# Nanobody design against a DUF4219 domain

A phenylalanine in a loop near the N-terminus is the most distinctive residue of this site on a DUF4219 domain-containing protein from Pentapetalae. The rest of the site combines loops with helices bearing lysines, aromatic rings and glutamates.

Target sequence: MASNNVPFQVPVLTKSNYDNWSLRMKAILGAHDVWEIVEKGFIEPENEGSLSQTQKDGLRDSRKRDKKALCLLYQGLDEDTFEKVVEATSAKEAWEKLRTSYKGADQVKKVRLKTLRG

Starting nanobody (VHH): EVQLVESGGGLVQPGGSLRLSCAASGRTSSVIAYGWFRQAPGKGRELVASIVSLSPVTYYPDSVEGRFTISRDNAKRMVYLQMNSLRAEDTAVYYCAALRNTPDGGSYQYWGQGTQVTVSS

Modelled complex:
């Protein structure tokens, strides 16, 4: 039973829908103001203690946006895919792993069809 | 099958704190995320916290951010909700839920029986 306040209905990624899934997922991430952190990433410092207060505040915001993005991304994955990307340390890394895994398979399928006709 | 049992609800004064617990059992290895939902009388269920089962990733809506903290202990198969700075509008039945991905999409499919939280002066 879904409530009227469960806003995290996201598309499920399959082996055949990466292009449509990625467009819908980008739109959802944008609506939550977190697409930029997925696209550009952010820098995790090795020594947080040396940062100014302004730098600490910015880092906190980046980490919060990154975690929100990861929450949305993971909800669209089956168990096998989830286990493969959960080791990612950022939403950017997770997104790129998904793109490489699924976009590449889609491109190989398109090339194979052209070769058989050719 | 995943079974969820909540505990820790009760009566508390405004500004007070409570910690809710959720014991998970069954096939919990398939769970992608745990969530806490609440339902006030006459209203729909509202997600107030979620946590990914295999990472420290969490989410909170604006209404509780900064006041509520979700956590988990995978070894004990427990999920917790720490609620601080409670307000009268936090009064609701609180449910633990588990998200499992299916061919039809991601949704919270498994729910506990609920535990009542009442914030009253």
């Amino acid at each position: 039973m879904a409530s009227n306040n469960v806003p995290f209905q996201v598309p499920v990624l399959t082996k055949s829908n990466y292009d449509n899934w990625s467009l819908r997922m980008k739109a959802i991430l944008g609506a939550h103001d977190v697409w930029e952190i997925v696209e550009k990433g952010f820098i995790e410092p090795e020594n947080e203690g040396s940062l100014s207060q302004t730098q600490k505040d910015g880092l906190r915001d980046s980490r919060k946006r990154d975690k929100k993005a990861l929450c949305l991304l993971y909800q669209g994955l089956d168990e096998d895919t989830f286990e493969k990307v959960v080791e990612a340390t950022s939403a950017k890394e997770a997104w790129e792993k998904l793109r490489t895994s699924y976009k590449g398979a889609d491109q190989v399928k398109k090339v194979r069809l052209k070769t058989l006709r050719g | 099958e995943v079974q969820l049992v909540e505990s820790g609800g009760g009566l508390v004064q405004p500004g007070g704190s409570l910690r809710l617990s959720c014991a998970a059992s069954g096939r919990t290895s398939s769970v992608i995320a745990y969530g806490w939902f609440r339902q006030a009388p006459g209203k729909g269920r509202e997600l107030v916290a979620s946590i990914v089962s295999l990472s420290p990733v969490t989410y909170y809506p604006d209404s509780v951010e900064g006041r509520f903290t979700i956590s988990r202990d995978n070894a004990k198969r427990m999920v917790y909700l720490q609620m601080n700075s409670l307000r009268a509008e936090d009064t609701a039945v609180y449910y633990c839920a588990a998200l499992r991905n299916t061919p039809d999409g991601g949704s919270y499919q498994y729910w506990g029986q609920g535990t009542q939280v009442t914030v009253s002066s």

Every structure and binding outcome here was predicted by computer, and none was measured. Numbering runs sequentially along each chain and follows no antibody scheme. All edits were to the binder, and each variant was built on and compared with the incumbent, the best design up to that point. The starting design could not be placed on the target with confidence.

## 1. T102D

Basically, T102D pushed predicted binding downward. The edit put a negative charge in CDR3, but neither the threonine nor the aspartate version had a reliable pose, so no contact could explain the drop. The starting design remained the incumbent.

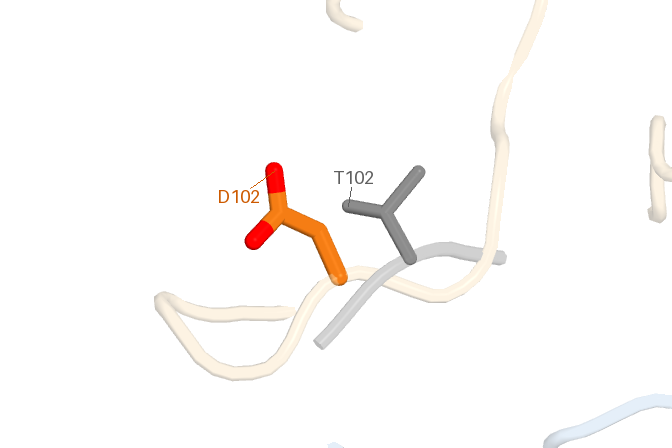
T102D is shown with no target residue near enough to draw; close-ups colour the old side chain gray, the new one orange and target residues blue. Here and below, any dashes link polar atoms that lie close in one sampled model; only those that persist from model to model count as bonds in the text.

## 2. S107G

The S107G change seemed to help predicted binding greatly, and the variant became the incumbent. The binder now had a pose from which contacts could be read, although G107 itself made no consistent contact with the target. Glycine allows backbone angles that other residues resist, so it may have let CDR3 take a more suitable shape.

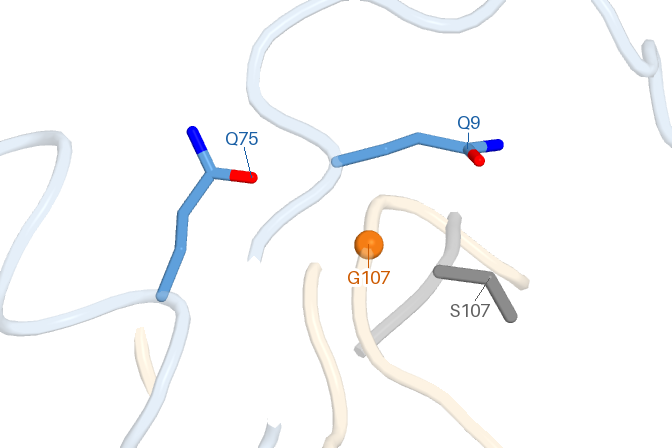
S107G is shown with target Q9 and Q75.

## 3. Y59W

Once Y59W was introduced, the binder was predicted to hold the target about as before. In CDR2, tyrosine and tryptophan both lay against target F8, K68 and C71. The larger ring found no new partner, which suggested that tyrosine already covered the useful surface. Y59 stayed.

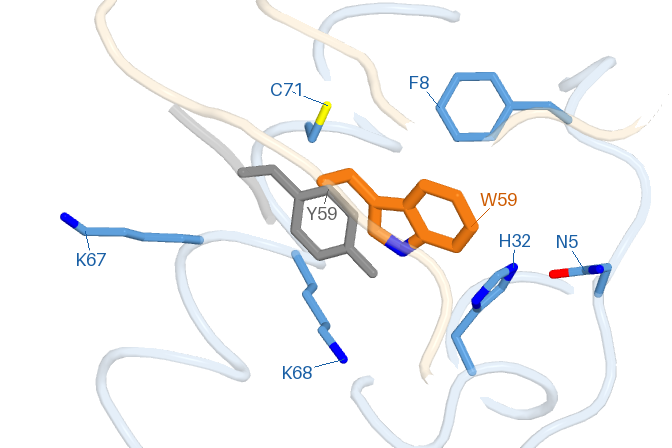
Y59W is shown with nearby target residues, including F8, K67, K68 and C71.

## 4. S50A + S55K

With S50A + S55K, the binder was expected to bind about as avidly as the incumbent, and neither CDR2 edit was kept. S50 had grazed target C71, and alanine grazed C71 and Q75. S55 had only brushed target V86, whereas lysine lay against Y74 and V86 and hydrogen-bonded to Y74 and to the backbone of V86 and A88.

Meanwhile, binder Y59 lost target F8. That loss, or the cost of immobilising a flexible lysine, may have offset the new bonds.

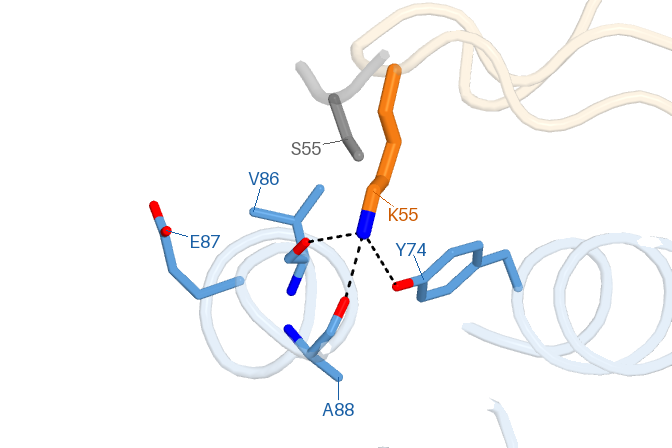
S55K is shown with target Y74, V86, E87 and A88.

## 5. Y108M

For this binder, Y108M hindered predicted binding and was dropped. The CDR3 tyrosine had lightly touched target F8 and Q75, while methionine had no lasting partner. Elsewhere, binder F37 and L99 gained contact with target F8, binder P103 met target D78, and binder Y59 lost F8. This mixture of gains and losses gave no clear reason for the decline.

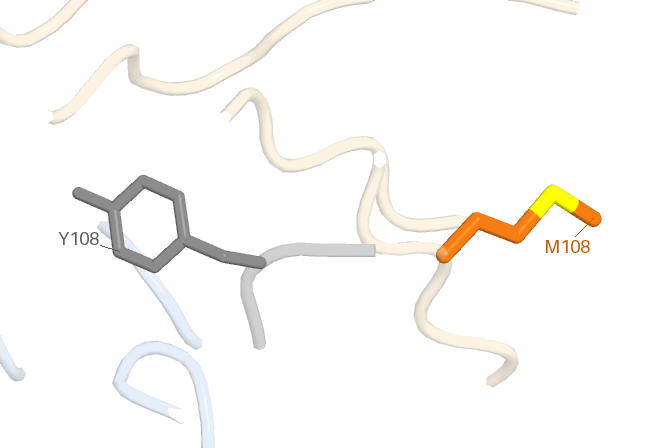
Y108M is shown with the old binder laid onto the new pose and no target residue in drawing range.

## 6. A33L + L54K

Basically, A33L + L54K pushed predicted binding sharply upward, and the pair entered the incumbent. In CDR1, A33 had made no regular contact, but leucine reached target C71, Y74 and Q75. In CDR2, L54 had rested on target F82. Lysine kept that contact, added one with E83 and formed a salt bridge to it.

Both edits made chemical sense: leucine supplied nonpolar bulk against a helix, and lysine offered a hydrocarbon stem to the ring and a positive tip to the glutamate. The gain came even though binder L47 and Y59 lost target F8 and binder N101 lost target V12. This variant could not divide the credit between the edits.

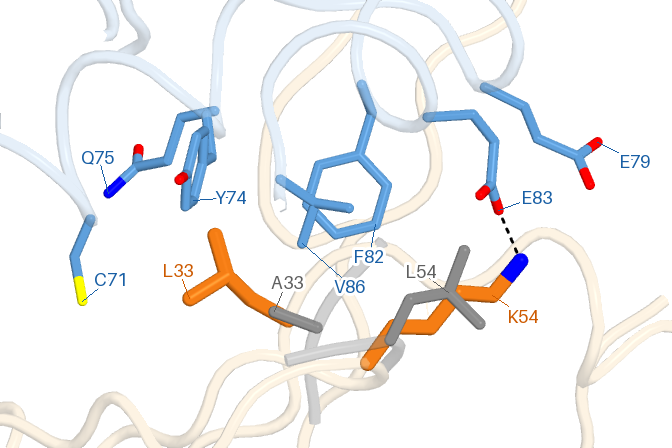
A33L + L54K is shown with target residues including C71, Y74, Q75, F82 and E83.

## 7. S50N

The S50N change seemed to do next to nothing for predicted binding. Asparagine turned the CDR2 serine's glancing contact with target C71 into a fuller one, but its amide gained no hydrogen bond to the target. Position 50 looked tolerant of modest changes, and serine was retained.

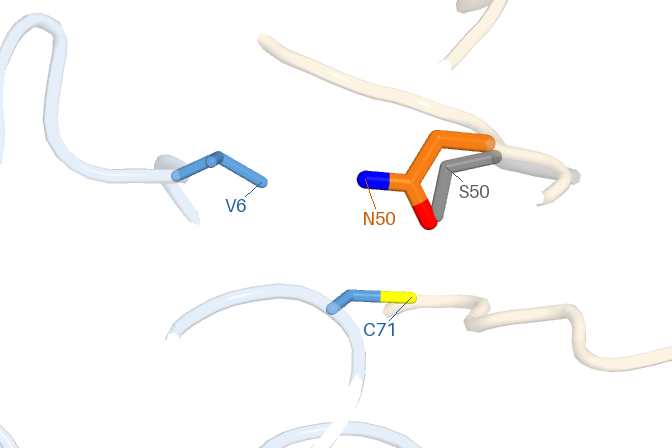
S50N is shown with target V6 and C71.

## 8. L33F + K54R

Once L33F + K54R went in, the binder was predicted to hold the target far more loosely, and both edits were discarded. F33 met the same target residues as leucine: C71, Y74 and Q75. R54 kept target F82 and the salt bridge to E83, but no longer nestled against that glutamate. Binder L99 also lost target Q75. The larger side chains may have fitted less well despite their similar chemistry.

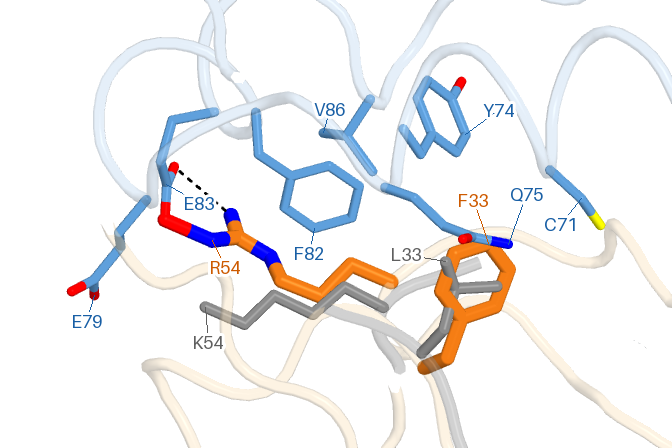
L33F + K54R is shown with target residues including C71, Y74, Q75, F82 and E83.

## 9. K54R

With K54R alone, the binder was expected to bind less avidly, so lysine stayed. Arginine again preserved the F82 contact and the salt bridge while losing the close fit against target E83. Charge was apparently not enough, and the broad guanidinium group may have suited the space less well than lysine's compact tip. The drop was smaller than in variant 8, implying that L33F had added a penalty there.

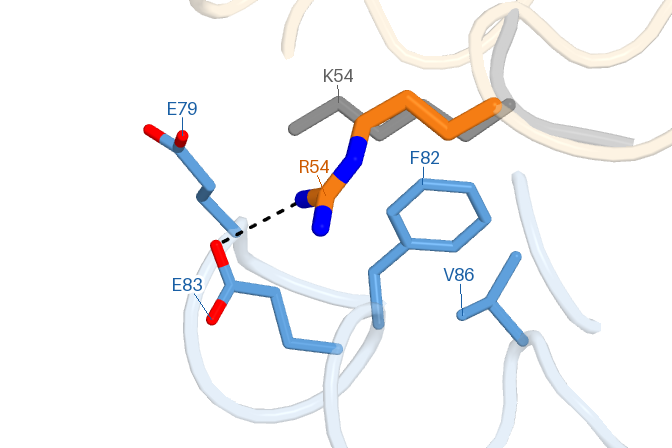
K54R is shown with target E79, F82, E83 and V86.

## 10. I32Y

For this binder, I32Y severely hindered predicted binding and was rejected. The CDR1 isoleucine had sat against target Y74, D78 and F82. Tyrosine kept F82 but exchanged the others for L77 and E79, and hydrogen-bonded to the backbone of L77, D78 and E79. Binder N101 lost its hydrogen bond to the backbone of target Q75. The new bonds apparently could not make up for the disturbed fit.

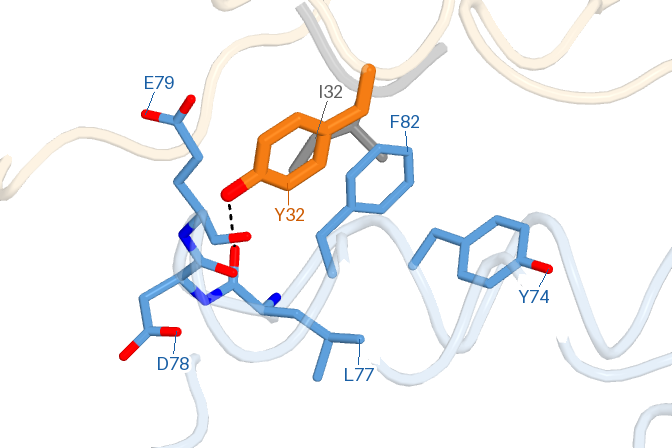
I32Y is shown with target Y74, L77, D78, E79 and F82.

## 11. S29T + L33A

Basically, S29T + L33A moved predicted binding down, and neither CDR1 edit was carried forward. Serine and threonine at position 29 both just skimmed target E79. Returning position 33 to alanine removed its contacts with target C71, Y74 and Q75. That loss was the likelier cause, although the two edits were not separated.

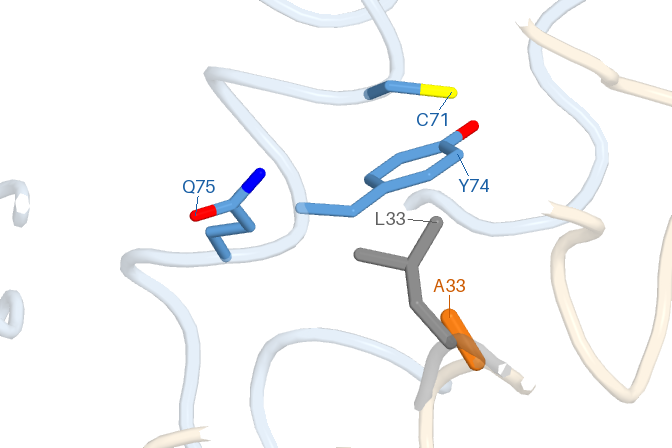
L33A is shown with target C71, Y74 and Q75.

## 12. I32Q

The I32Q change seemed to hurt predicted binding, and isoleucine was kept. Glutamine stayed against target F82 and hydrogen-bonded to the backbone of L77, but gave up Y74 and D78. Neighbouring binder L33 also lost target Q75. As with tyrosine, a polar bond appeared to be a poor exchange for isoleucine's nonpolar fit.

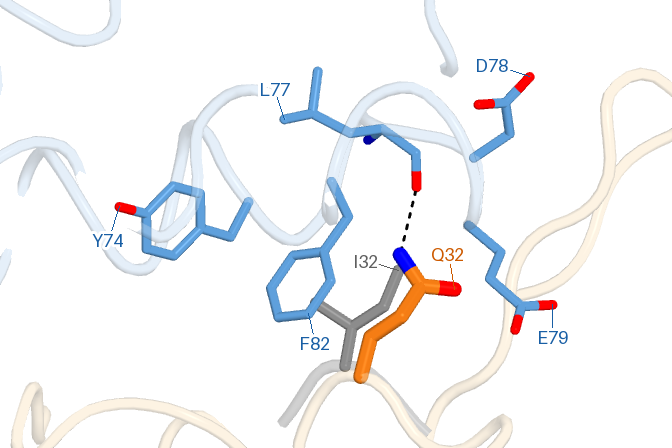
I32Q is shown with target Y74, L77, D78, E79 and F82.

## 13. I32L

Once I32L was made, the binder was predicted to hold the target much more loosely, and the incumbent stood. Leucine lay against target E79 and F82, having lost Y74 and D78 just as tyrosine and glutamine had. It matches isoleucine in size and greasiness but branches one carbon farther from the backbone. Shape therefore seemed to matter here more than hydrophobicity alone.

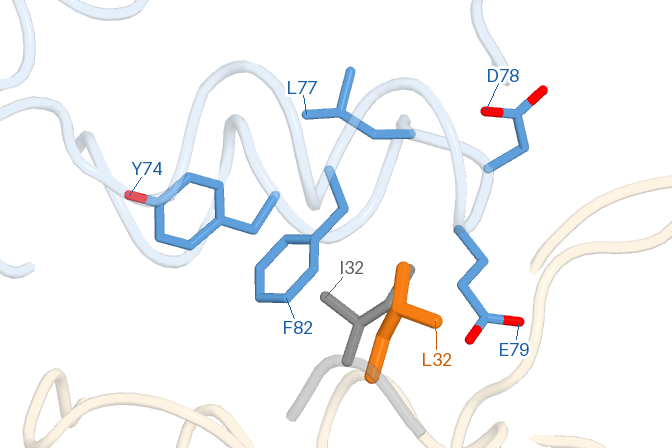
I32L is shown with target Y74, L77, D78, E79 and F82.

## 14. Y108P

With Y108P, the binder was expected to bind much as before, and the edit was not kept. In this incumbent Y108 had no persistent target contact, and neither did proline. Binder F37 and L99 gained contact with target F8, and binder Q109 hydrogen-bonded to its backbone. As in variant 5, recruiting new partners for F8 did not by itself bring an improvement.

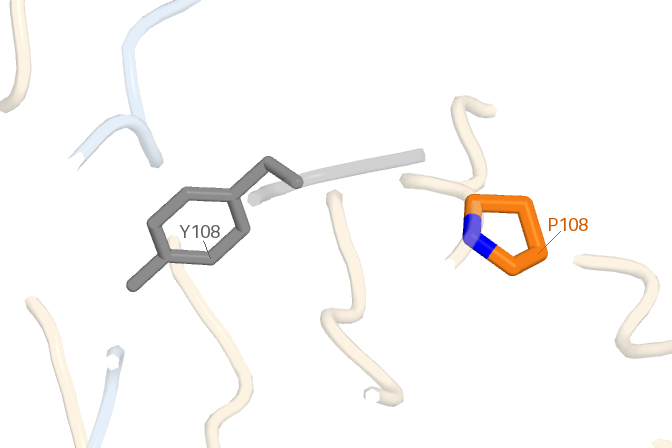
Y108P is shown with the old binder laid onto the new pose and no target residue close enough to appear.

## 15. S53G

For this binder, S53G was roughly neutral for predicted binding. The CDR2 serine had only grazed target F82, and glycine gave up that touch. The side chain probably contributed little, but removing it brought no benefit, so S53 remained.

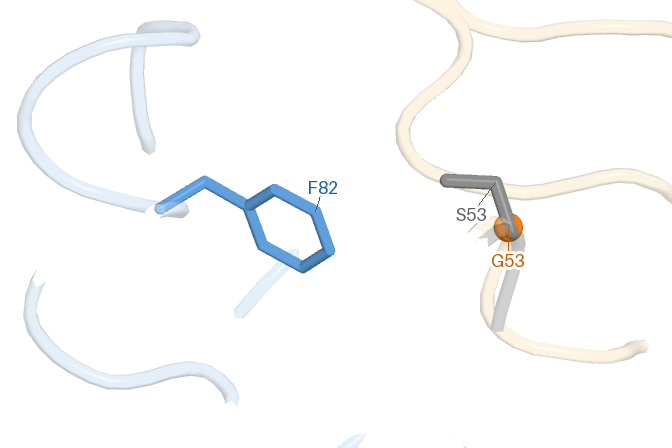
S53G is shown with target F82.

## 16. G105A

Basically, G105A left predicted binding about where it was. Glycine and alanine at this CDR3 position both made only marginal contact with target V12. The methyl group seemed to be accommodated without covering useful surface, and it was not carried forward.

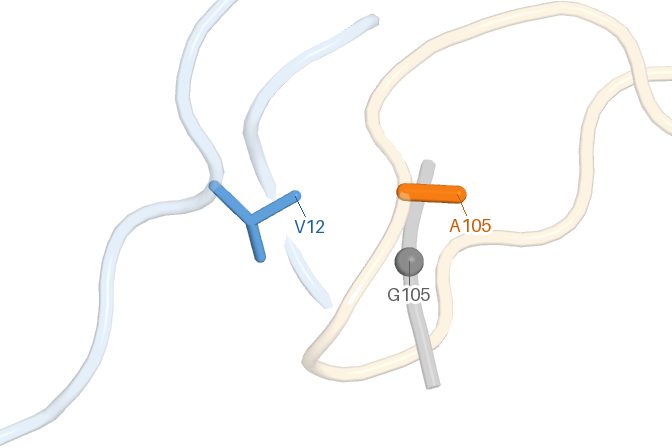
G105A is shown with target V12.

## 17. T102D

The T102D change seemed to help predicted binding this time, and the variant became the incumbent. T102 had lacked a regular partner, while aspartate lightly touched target V12 and D78. Binder S30 gained a hydrogen bond to target E79, binder L33 and F37 gained target F8, and L33 lost target Q75.

An aspartate beside another aspartate offers no obvious attraction, so the benefit was probably indirect, perhaps through the shape of CDR3. The same edit had lowered predicted binding in variant 1, so its effect depended on the surrounding sequence.

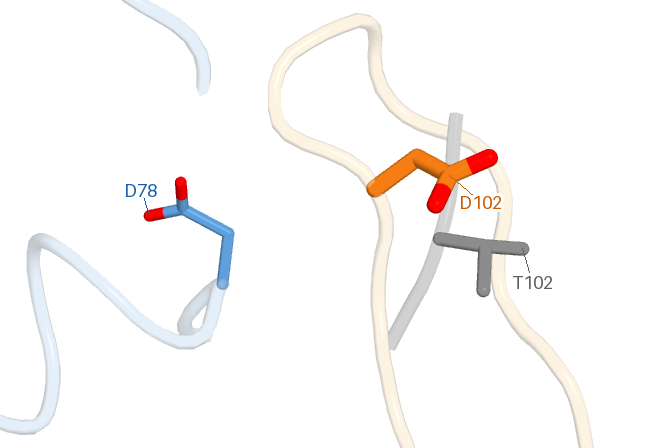
T102D is shown with target D78.

## 18. N101W + P103H

Once N101W + P103H was introduced, the binder was predicted to hold the target far more loosely, and both CDR3 edits were rejected. N101 had lain against target V12 and L77 and hydrogen-bonded to the backbone of Q75 and L77. Tryptophan touched L77 and D78 but made neither bond. P103 had rested on target D78, whereas histidine merely brushed V12.

The pose shifted as well: binder S30 lost its bond to target E79, and binder L33 traded target F8 and C71 for Q75. Losing the asparagine's bonds, the proline's rigidity or both could have been responsible.

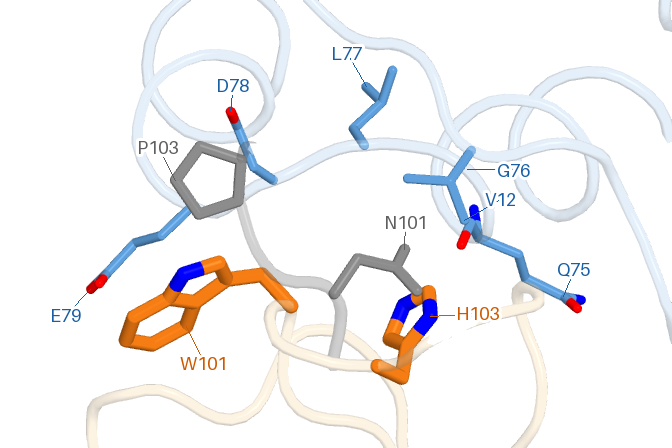
N101W + P103H is shown with target V12, Q75, G76, L77, D78 and E79.

## The best design

Variant 17, carrying A33L + L54K + T102D + S107G, was the best overall. It had a confidently modelled interface and was predicted to bind far better than the start.

Final sequence: EVQLVESGGGLVQPGGSLRLSCAASGRTSSVILYGWFRQAPGKGRELVASIVSKSPVTYYPDSVEGRFTISRDNAKRMVYLQMNSLRAEDTAVYYCAALRNDPDGGGYQYWGQGTQVTVSS

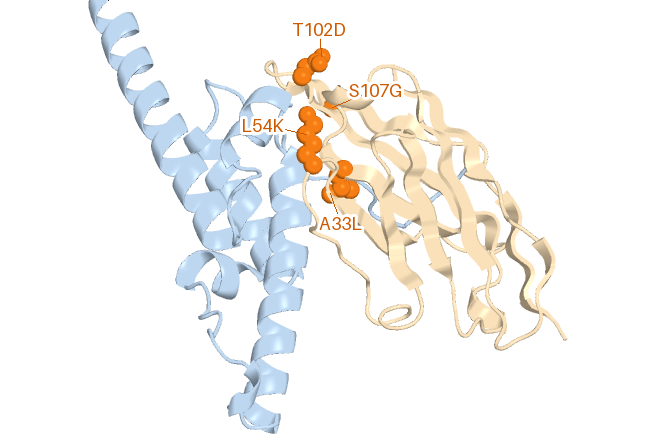
The whole final complex is shown with the target pale blue, the binder pale orange and the side chains that differ from the start as orange spheres.

## What this target wants

The predictions favored closely fitted aliphatic side chains against the target's helices. Binder I32 and V52 met target Y74 and F82, and none of the replacements tried at 32 matched isoleucine. Leucine was preferred at 33, where it finally lay against target F8 and C71. Target F8 was also surrounded by binder F37, A97, L99 and Q109, although extra contacts there did not reliably pay.

Among polar residues, the predictions favored lysine at binder 54, which covered target F82 and formed salt bridges with E79 and E83. Binder S30 hydrogen-bonded to E79, and framework D62 and E65 paired with target K64, though these were never edited. In CDR3, the favored arrangement kept N101 bonded to the target backbone and P103 against target D78. It also included G107 and, in the improved background, D102, both of which probably acted indirectly.

The predictions argued against even conservative swaps at binder 32 and 54, aromatic bulk at 33, methionine at 108, and enlarging 101 and 103 together. Edits tried at 50, 53, 55, 59 and 105 changed little. Overall, they favored preserving side-chain fit over simply adding hydrogen bonds.